# Reading the interface between a minibinder and a DUF4313 protein

The target, a DUF4313 domain-containing protein from Alteromonadales (possibly just one domain of it): MNVLFNGEKVALKISRGYRHMPKQPFIEAFCLDGEPYASVTVCIPNVSLGEDETVLDTNNIPDSLHSLVESGCVEYSGRTVRSGFCEYPVVRVLAPIK

The starting binder, a helical design of 76 residues: MEELEELMELFRDLKEDIQFRIHFEEYEGLRELYEVAKEIHEELLEVIEKERGFKPSLRNYVNQGLKALENIVKNQ

Structure prediction before any mutation:
Amino acid sequence: MNVLFNGEKVALKISRGYRHMPKQPFIEAFCLDGEPYASVTVCIPNVSLGEDETVLDTNNIPDSLHSLVESGCVEYSGRTVRSGFCEYPVVRVLAPIK
Amino acid sequence: MEELEELMELFRDLKEDIQFRIHFEEYEGLRELYEVAKEIHEELLEVIEKERGFKPSLRNYVNQGLKALENIVKNQ
């Protein structure tokens, strides 16, 4: 699935799951030539997540919520979680998860 | 591309560990993990350069754990 981050087209890989949260999907972005671009999600311990929910690293990619919602990849849950000095949005993944 | 996939997995696991430590405010050893994550990022760039035959086109592979750590690491 291709989306725009900061005006650059990237390909997303959506997989399941983190070591400490094995049901939480993670999203990684690649340049179209296959070069790694960014880790899009973050794993926050002990976060209550619903089915297919994950947490976007908006500290790293501030525009990721807007971009992924606009592309139809995720929908915003209306919730955020705090960890460290940051607050991250919780989203539900709409695209296929591997 | 097997080397790249292995490095990506290692980086993901380290980032998970870094975020875990940040969340629980367990900062002992965190600087060492931060340095390992930076080394893996550099290794990723080297693998890409070798496979492509020229230097990467330079999109920052953004280390999410390192950005969340900036203020904490500065005060360590």

The site combines a strand surface (target F26, E28, F30 and Y37 to S39) with loops carrying target Y18 to H20, E35, P36 and V42 to P45. Binder helix 1 supplies most of the starting contacts, while helices 2 and 3 meet the stretch around target P36.

All structures and binding outcomes here come from computation, not experiment. Each step is compared with the current lead, initially the starting binder.

## Step 1: positions 16, 23 and 64

The binder takes E to T at position 16, H to K at position 23 and Q to T at position 64, and is predicted to bind worse.

Binder E16 rests against target Y18, R19, H20 and C43, hydrogen bonding to the backbone of R19 and H20. The shorter threonine keeps only the H20 and C43 packing. Binder H23 packs against target I44 and P45 and hydrogen bonds to S83, whereas lysine just grazes that area. Position 64 makes little contact either way. The lost hydrogen bonds plausibly contribute, and the lead stays.

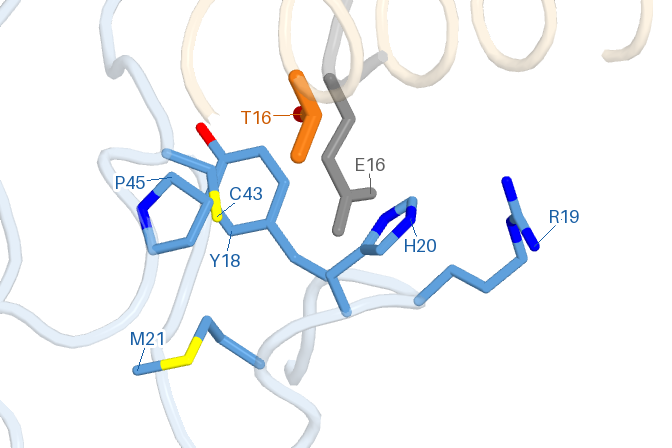
E to T at position 16 near target Y18, R19, H20 and C43, with the old side chain gray, the new one orange and target residues blue. In every panel, a dashed line is a polar contact in that particular model; a bond that most other predictions lack is treated as absent in the text.

## Step 2: positions 16 and 67

E to N at position 16, together with K to E at position 67, is expected to reduce affinity.

The variant has no reliable modelled placement, so its contacts cannot be read. Binder K67 has no consistent contact to lose. Asparagine, shorter than glutamate and uncharged, may be a poorer partner for the backbone of target R19 and H20.

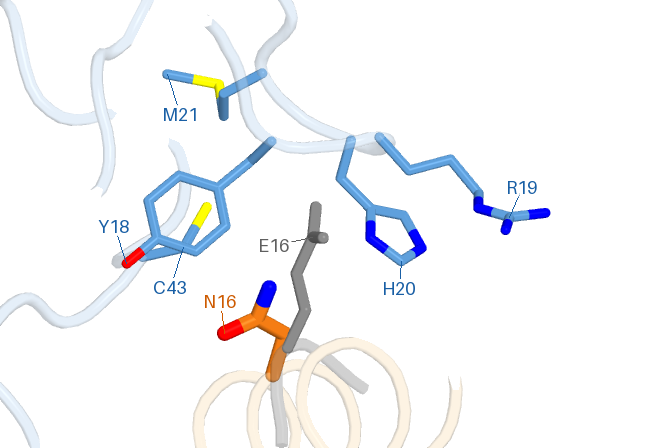
E to N at position 16 beside target Y18, R19, H20 and C43.

## Step 3: positions 16 and 20

With E to Y at position 16 and F to K at position 20, predicted binding is about the same.

Tyrosine gives up the backbone hydrogen bonds but spans target H20, C43 and P45. Lysine keeps the old phenylalanine's contact with target P45 and loses the one with H20. Aromatic packing may compensate for the missing polar contacts, so glutamate is not the only workable option at binder position 16. Neither substitution is kept.

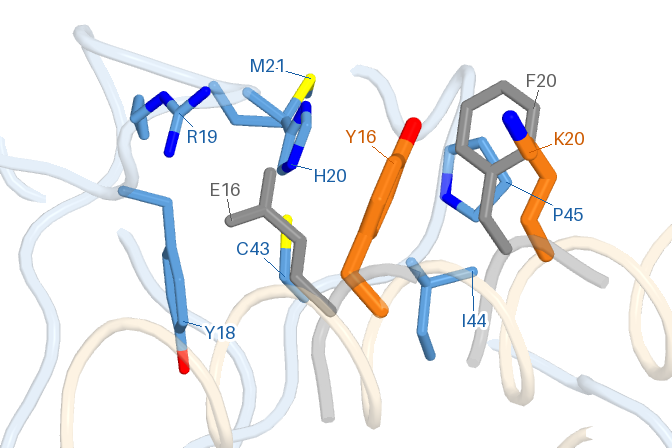
E to Y at position 16 and F to K at position 20, with target H20, C43 and P45.

## Step 4: positions 11, 20 and 58

Combining F to Y at position 11, F to M at position 20 and L to I at position 58 is expected to leave affinity roughly unchanged.

Methionine covers target H20 and P45 as phenylalanine does, suggesting that this patch needs no aromatic ring. Binder I58 picks up target C31 and Y37 without a net benefit, and position 11 stays off the interface. The lead remains.

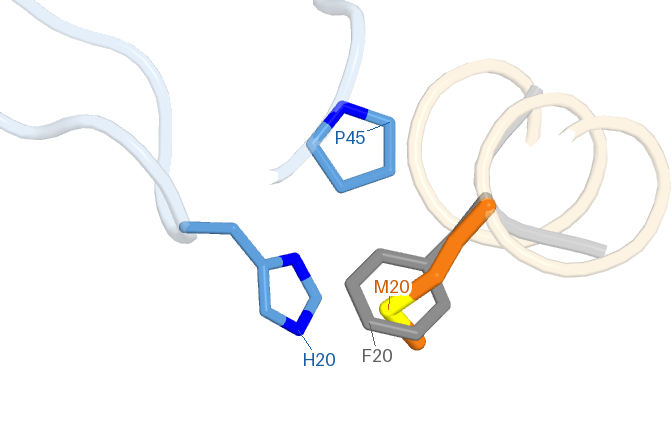
F to M at position 20 against target H20 and P45.

## Step 5: positions 16 and 19

E to P at position 16 plus Q to E at position 19 is expected to hurt badly.

No dependable complex emerges. Proline lacks a backbone NH and may distort helix 1 where it meets the target's R19 loop. The other substitution puts a charge where binder Q19 lies against nonpolar target V42, which could also cost something.

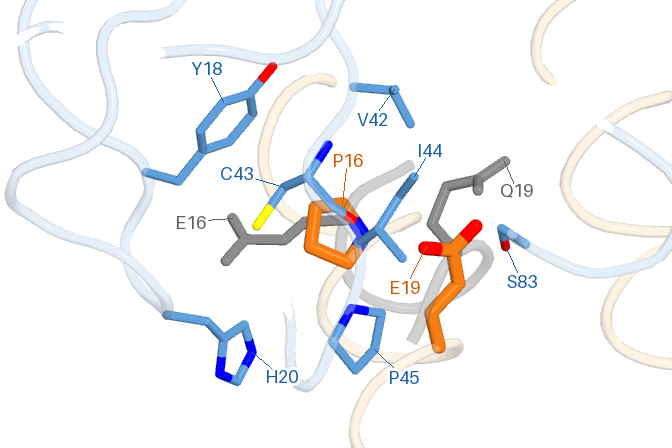
E to P at position 16 and Q to E at position 19, near target Y18, H20, V42 and C43.

## Step 6: positions 52, 61 and 62

Here the substitutions are R to K at position 52, Y to L at position 61 and V to Q at position 62. Predicted binding hardly moves.

Binder R52 loses its salt bridges to target D33 and E35, and leucine abandons the tyrosine's packing on target P36, Y37 and A38. Binder Q62 only brushes the target, while binder N60 gains a hydrogen bond to target E35. The lost contacts seem dispensable in this design, but nothing is carried forward.

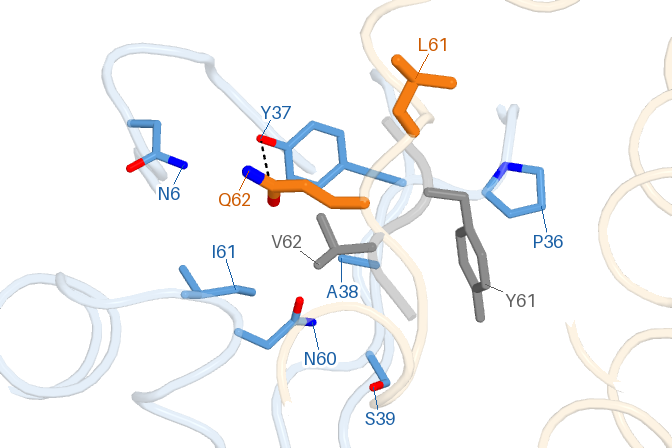
Y to L at position 61 and V to Q at position 62, near target P36, Y37, A38 and N60.

## Step 7: positions 12, 17 and 64

A binder with R to E at position 12, D to N at position 17 and Q to T at position 64 is predicted to bind worse.

Its placement is uncertain, so any explanation rests on the current lead. There, binder R12 lies against target Y18 and F26 and pairs with E28, while binder D17 pairs with target R19. Reversing the first charge and neutralizing the second would undo those salt bridges.

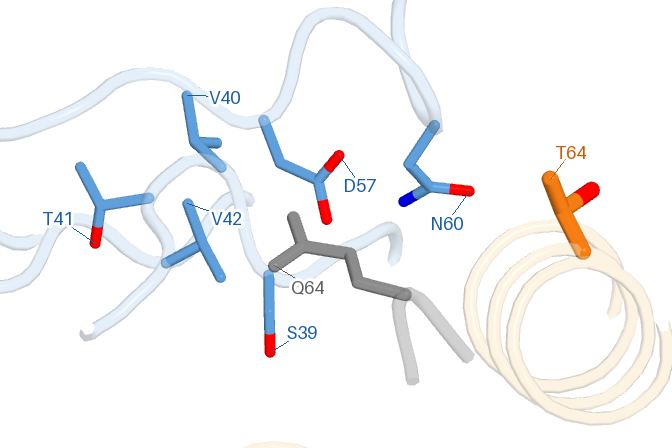
Q to T at position 64 near target S39, D57 and N60, with the variant overlaid on the earlier design's pose.

## Step 8: positions 15 and 24

Pairing K to P at position 15 with F to L at position 24 is expected to reduce affinity sharply.

Again the complex cannot be modelled with confidence. In the lead, binder K15 hydrogen bonds to target S39 and binder F24 covers target P45. Beyond threatening these contacts, the pair puts a proline in the middle of the main binding helix, a likely source of trouble.

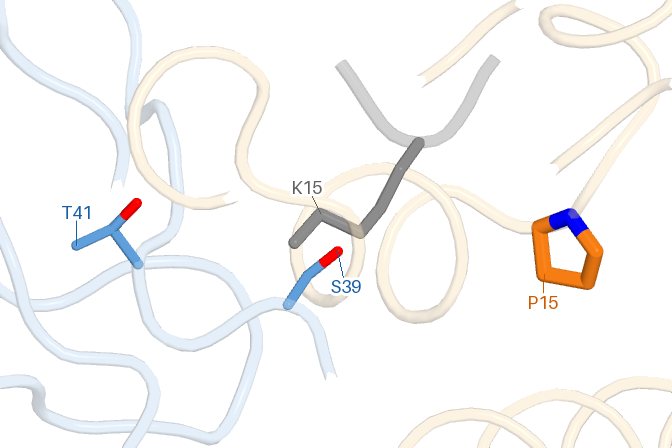
K to P at position 15 beside target S39 and T41, with the variant overlaid on the earlier design's pose.

## Step 9: positions 11 and 75

F to I at position 11 and N to V at position 75 give a design that is predicted to bind far better.

Valine adds nonpolar packing against target F85, where asparagine has no stable contact. Position 11 stays away from the target, so any effect there is presumably indirect. Elsewhere, binder K55 gains a salt bridge to target E35, binder Q64 bonds to the backbone of target N60, and binder K15 lets go of target S39. Both substitutions enter the new lead, with their separate contributions unknown.

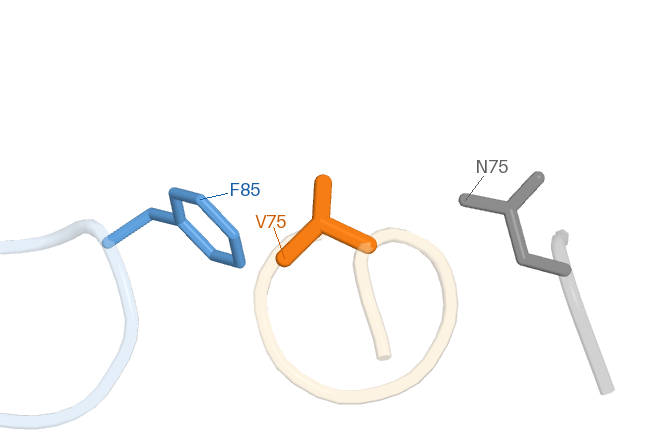
N to V at position 75 beside target F85, with the old binder overlaid on the new pose.

## Step 10: positions 1, 34 and 75

Next come M to D at position 1, Y to F at position 34 and V to N at position 75, which together are expected to enhance affinity greatly.

None of the new side chains steadily touches the target, and the valine's contact with target F85 disappears, so that contact is evidently not required. Binder M8 now reaches target E28, binder K15 regains target S39, and binder S57 bonds to the backbone of target P36. The helices may sit differently, but direct contacts do not explain the gain. This becomes the current lead.

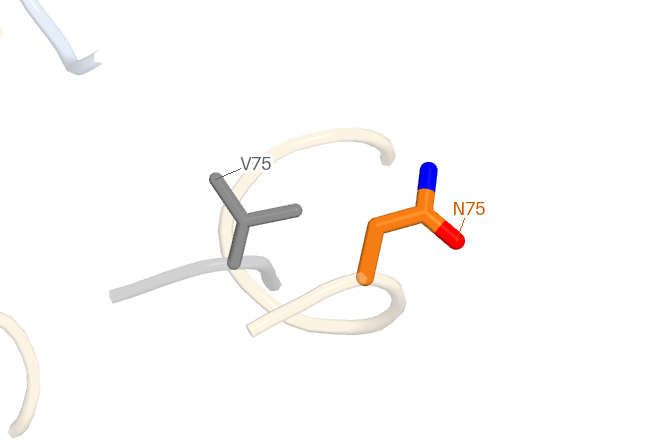
V to N at position 75, with the old binder overlaid on the new pose and no target residue near enough to draw.

## Step 11: positions 12 and 13

R to E at position 12 with D to E at position 13 is predicted to make binding much worse.

Binder E12 still touches target F26 and finds S39, but loses Y18 and the salt bridge to E28. Binder E13 stays against target R19 without the aspartate's salt bridge. As in step 7, a negative charge near target E28 looks like a poor match, although neither step tests it alone.

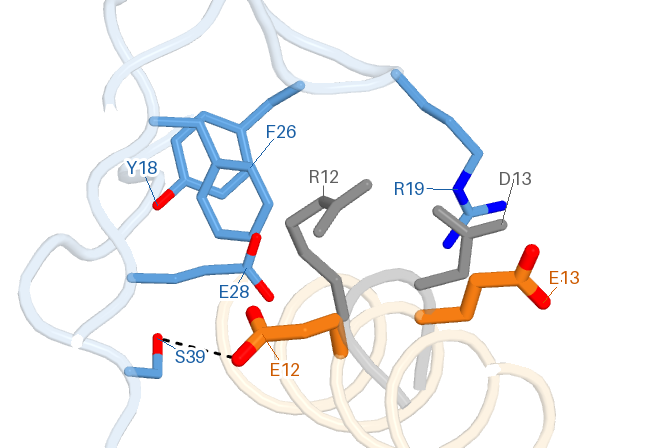
R to E at position 12 and D to E at position 13, with target Y18, R19, F26 and E28.

## Step 12: positions 8, 23 and 61

A large drop in affinity is expected from M to P at position 8, H to Y at position 23 and Y to E at position 61.

Proline keeps target F30 and P36 but loses E28, and may strain helix 1. Binder Y23 trades the hydrogen bond to target S83 for one to N46. In the current lead, binder Y61 hydrogen bonds to target E28; glutamate loses this and the packing on target P36. Any of these could contribute.

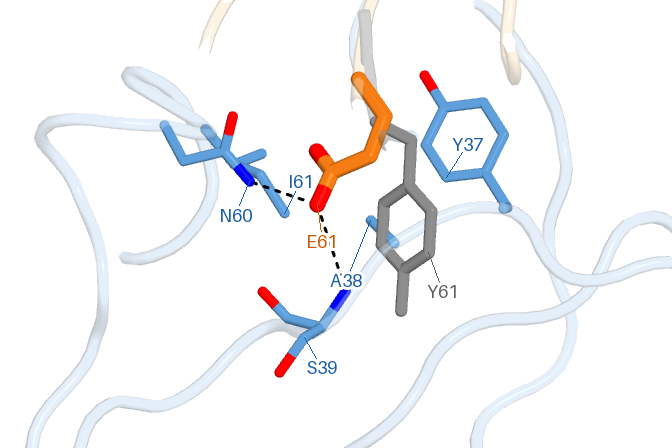
Y to E at position 61 near target Y37, A38 and S39, with the old binder overlaid on the new pose.

## Step 13: positions 15, 16 and 22

The combination of K to E at position 15, E to R at position 16 and I to M at position 22 is expected to hurt severely.

There is no trustworthy pose to inspect. Arginine cannot accept hydrogen bonds as binder E16 does, and would bring positive charge toward target R19. Reversing binder K15 may disturb its bond to target S39, while binder I22 has only marginal contact to lose.

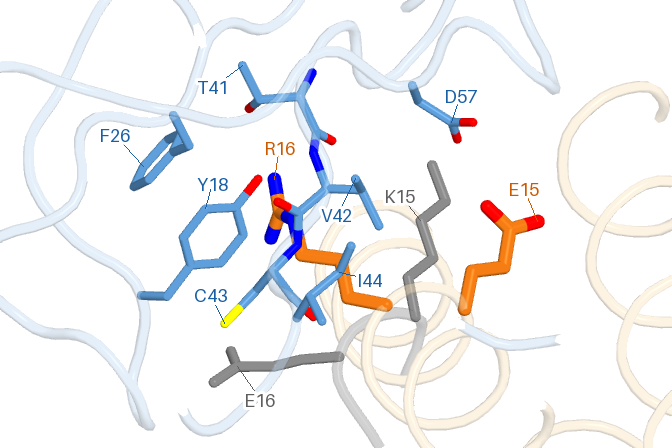
E to R at position 16 and K to E at position 15, near target Y18, T41, C43 and D57, with the variant overlaid on the earlier design's pose.

## Step 14: positions 23 and 61

After H to L at position 23 and Y to M at position 61, the design is predicted to bind worse.

Leucine touches target P45 and N46 but loses I44 and the S83 hydrogen bond. Methionine preserves the packing on target P36 to A38 but not the bond to E28. Nonpolar bulk seems an incomplete replacement at one or both positions, though step 6 shows that the starting binder can do without Y61.

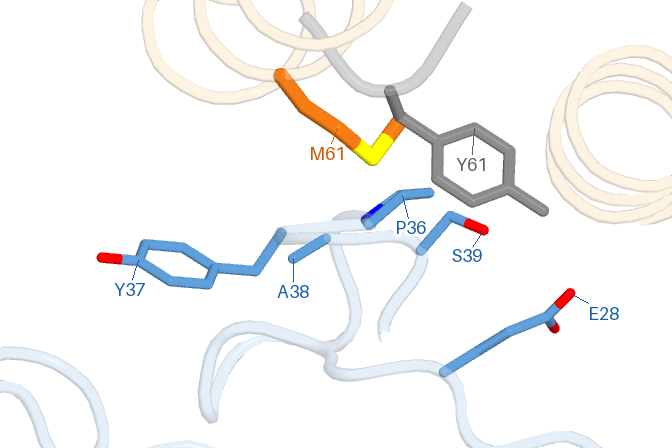
Y to M at position 61 with target E28, P36, Y37 and A38.

## Step 15: positions 16, 24 and 52

E to A at position 16, F to L at position 24 and R to K at position 52 are together expected to reduce affinity substantially.

Alanine retains only a contact with target H20, and leucine no longer holds target P45. Binder K52 bonds to the backbone of target D33 instead of pairing with E35. Since that same lysine is tolerated in step 6, the smaller side chains on helix 1 are the likelier culprits.

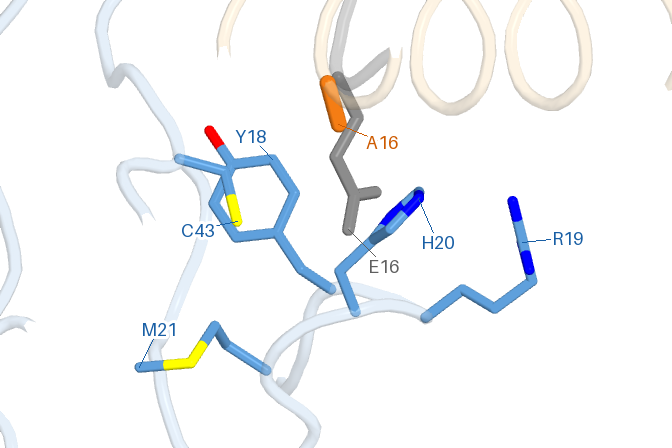
E to A at position 16 facing target Y18, R19, H20 and C43.

## Step 16: positions 23 and 64

H to F at position 23, alongside Q to T at position 64, is expected to hurt.

Phenylalanine offers a ring but no hydrogen bond to target S83, and shifts from target I44 toward N46. In this lead, binder Q64 hydrogen bonds to target D57 and the S39 backbone. Threonine, probably too short, merely skims target N60.

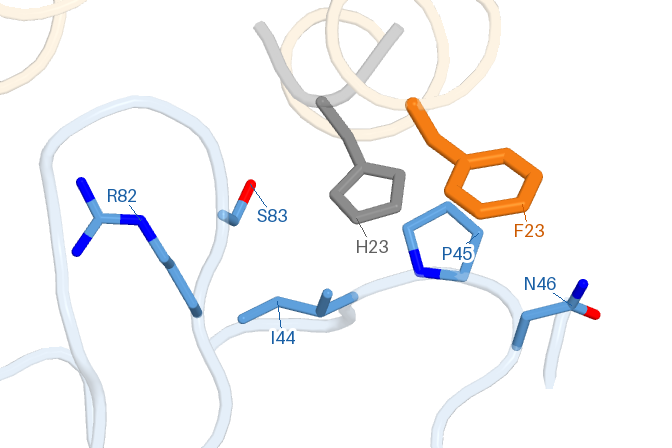
H to F at position 23 near target I44, P45, N46 and S83.

## Step 17: positions 23 and 31

With H to Y at position 23 and R to E at position 31, the binder is predicted to bind worse.

Tyrosine packs against target I44, P45 and N46 but misses S83, and binder Y61 loses target E28. Position 31 has no lasting target contact, though an indirect effect remains possible. Every replacement of binder H23 so far forfeits its S83 bond, suggesting that histidine's compact polar ring suits this spot.

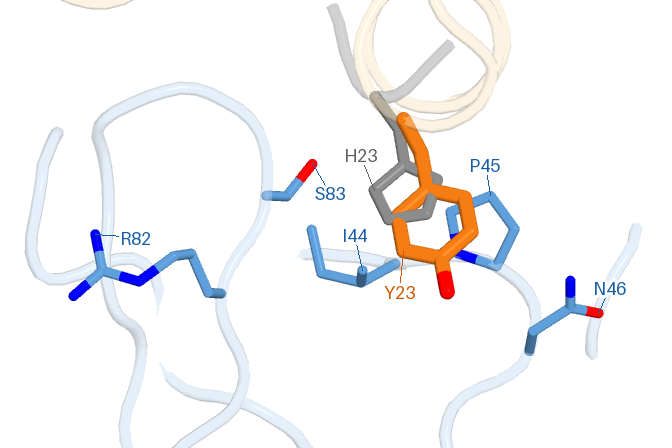
H to Y at position 23 near target I44, P45, N46 and S83.

## Step 18: positions 4 and 12

L to I at position 4 and R to H at position 12 leave the design predicted to bind far worse.

Isoleucine loosens the contact with target P36. Histidine still packs against target Y18 and F26 but forms no salt bridge with E28. Covering those aromatic residues may not be enough without arginine's reach and charge.

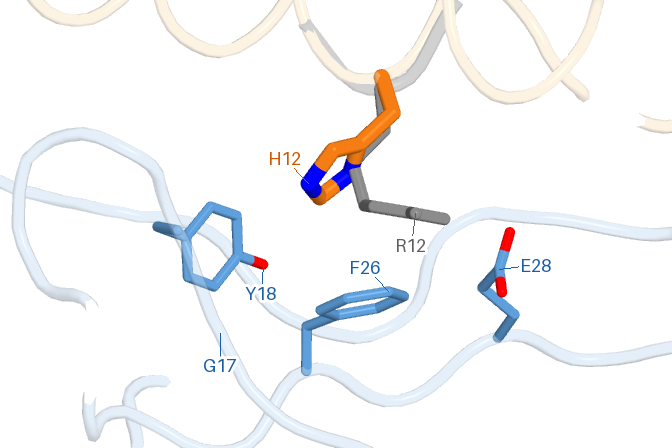
R to H at position 12 with target Y18, F26 and E28.

## Step 19: positions 12 and 15

R to K at position 12 plus K to L at position 15 is expected to lower affinity considerably.

Lysine keeps the positive charge and the packing on target Y18 and F26, yet bonds to the backbone of target G17 instead of pairing with E28. Arginine's broad, flat tip may be what lets it do both jobs. Binder L15 also loses target S39, although the improved design of step 9 lacks that bond too.

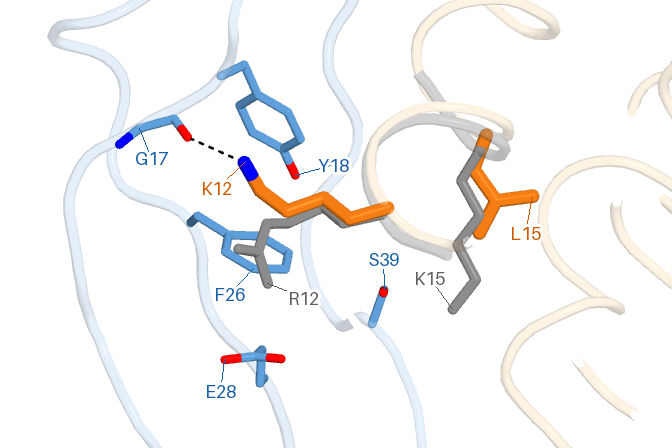
R to K at position 12 and K to L at position 15, with target G17, Y18, F26, E28 and S39.

## What this target wants from a binder

The best design is the one from step 10: DEELEELMELIRDLKEDIQFRIHFEEYEGLRELFEVAKEIHEELLEVIEKERGFKPSLRNYVNQGLKALENIVKNQ

It is predicted to bind far better than the start, with a confidently modelled interface. Its net substitutions are M to D at position 1, F to I at position 11 and Y to F at position 34. None makes steady contact with the target, so they may act through how the binder presents its helices.

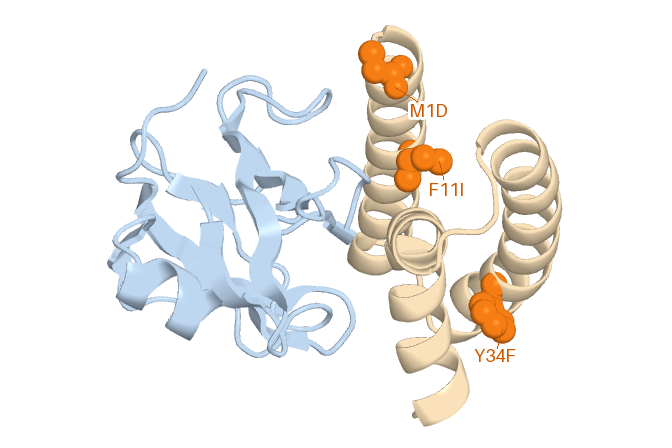
The whole final complex, with the target pale blue, the binder pale orange and side chains that differ from the start as orange spheres.

Because every step combines substitutions, single-position preferences are inferences. On helix 1, the predictions favor arginine at position 12, packed against target Y18 and F26 and paired with E28, and histidine at position 23, between target I44, P45 and S83. Position 16 suits glutamate, which bonds to the target's R19 and H20 backbone, although tyrosine is tolerated in one combination. Phenylalanine at position 24 covers target P45, while position 20 appears more forgiving.

Beyond helix 1, the favored design pairs binder R52 and K55 with target E35. Binder Y61 and Q64 offer long side chains with polar tips to target E28, S39 and D57, contacts that develop as the lead improves.

The predictions argue against proline within helix 1, charge reversals at positions 12, 15 and 16, small residues at position 16, and replacements at positions 12 or 23 that keep the packing but lose the polar partner.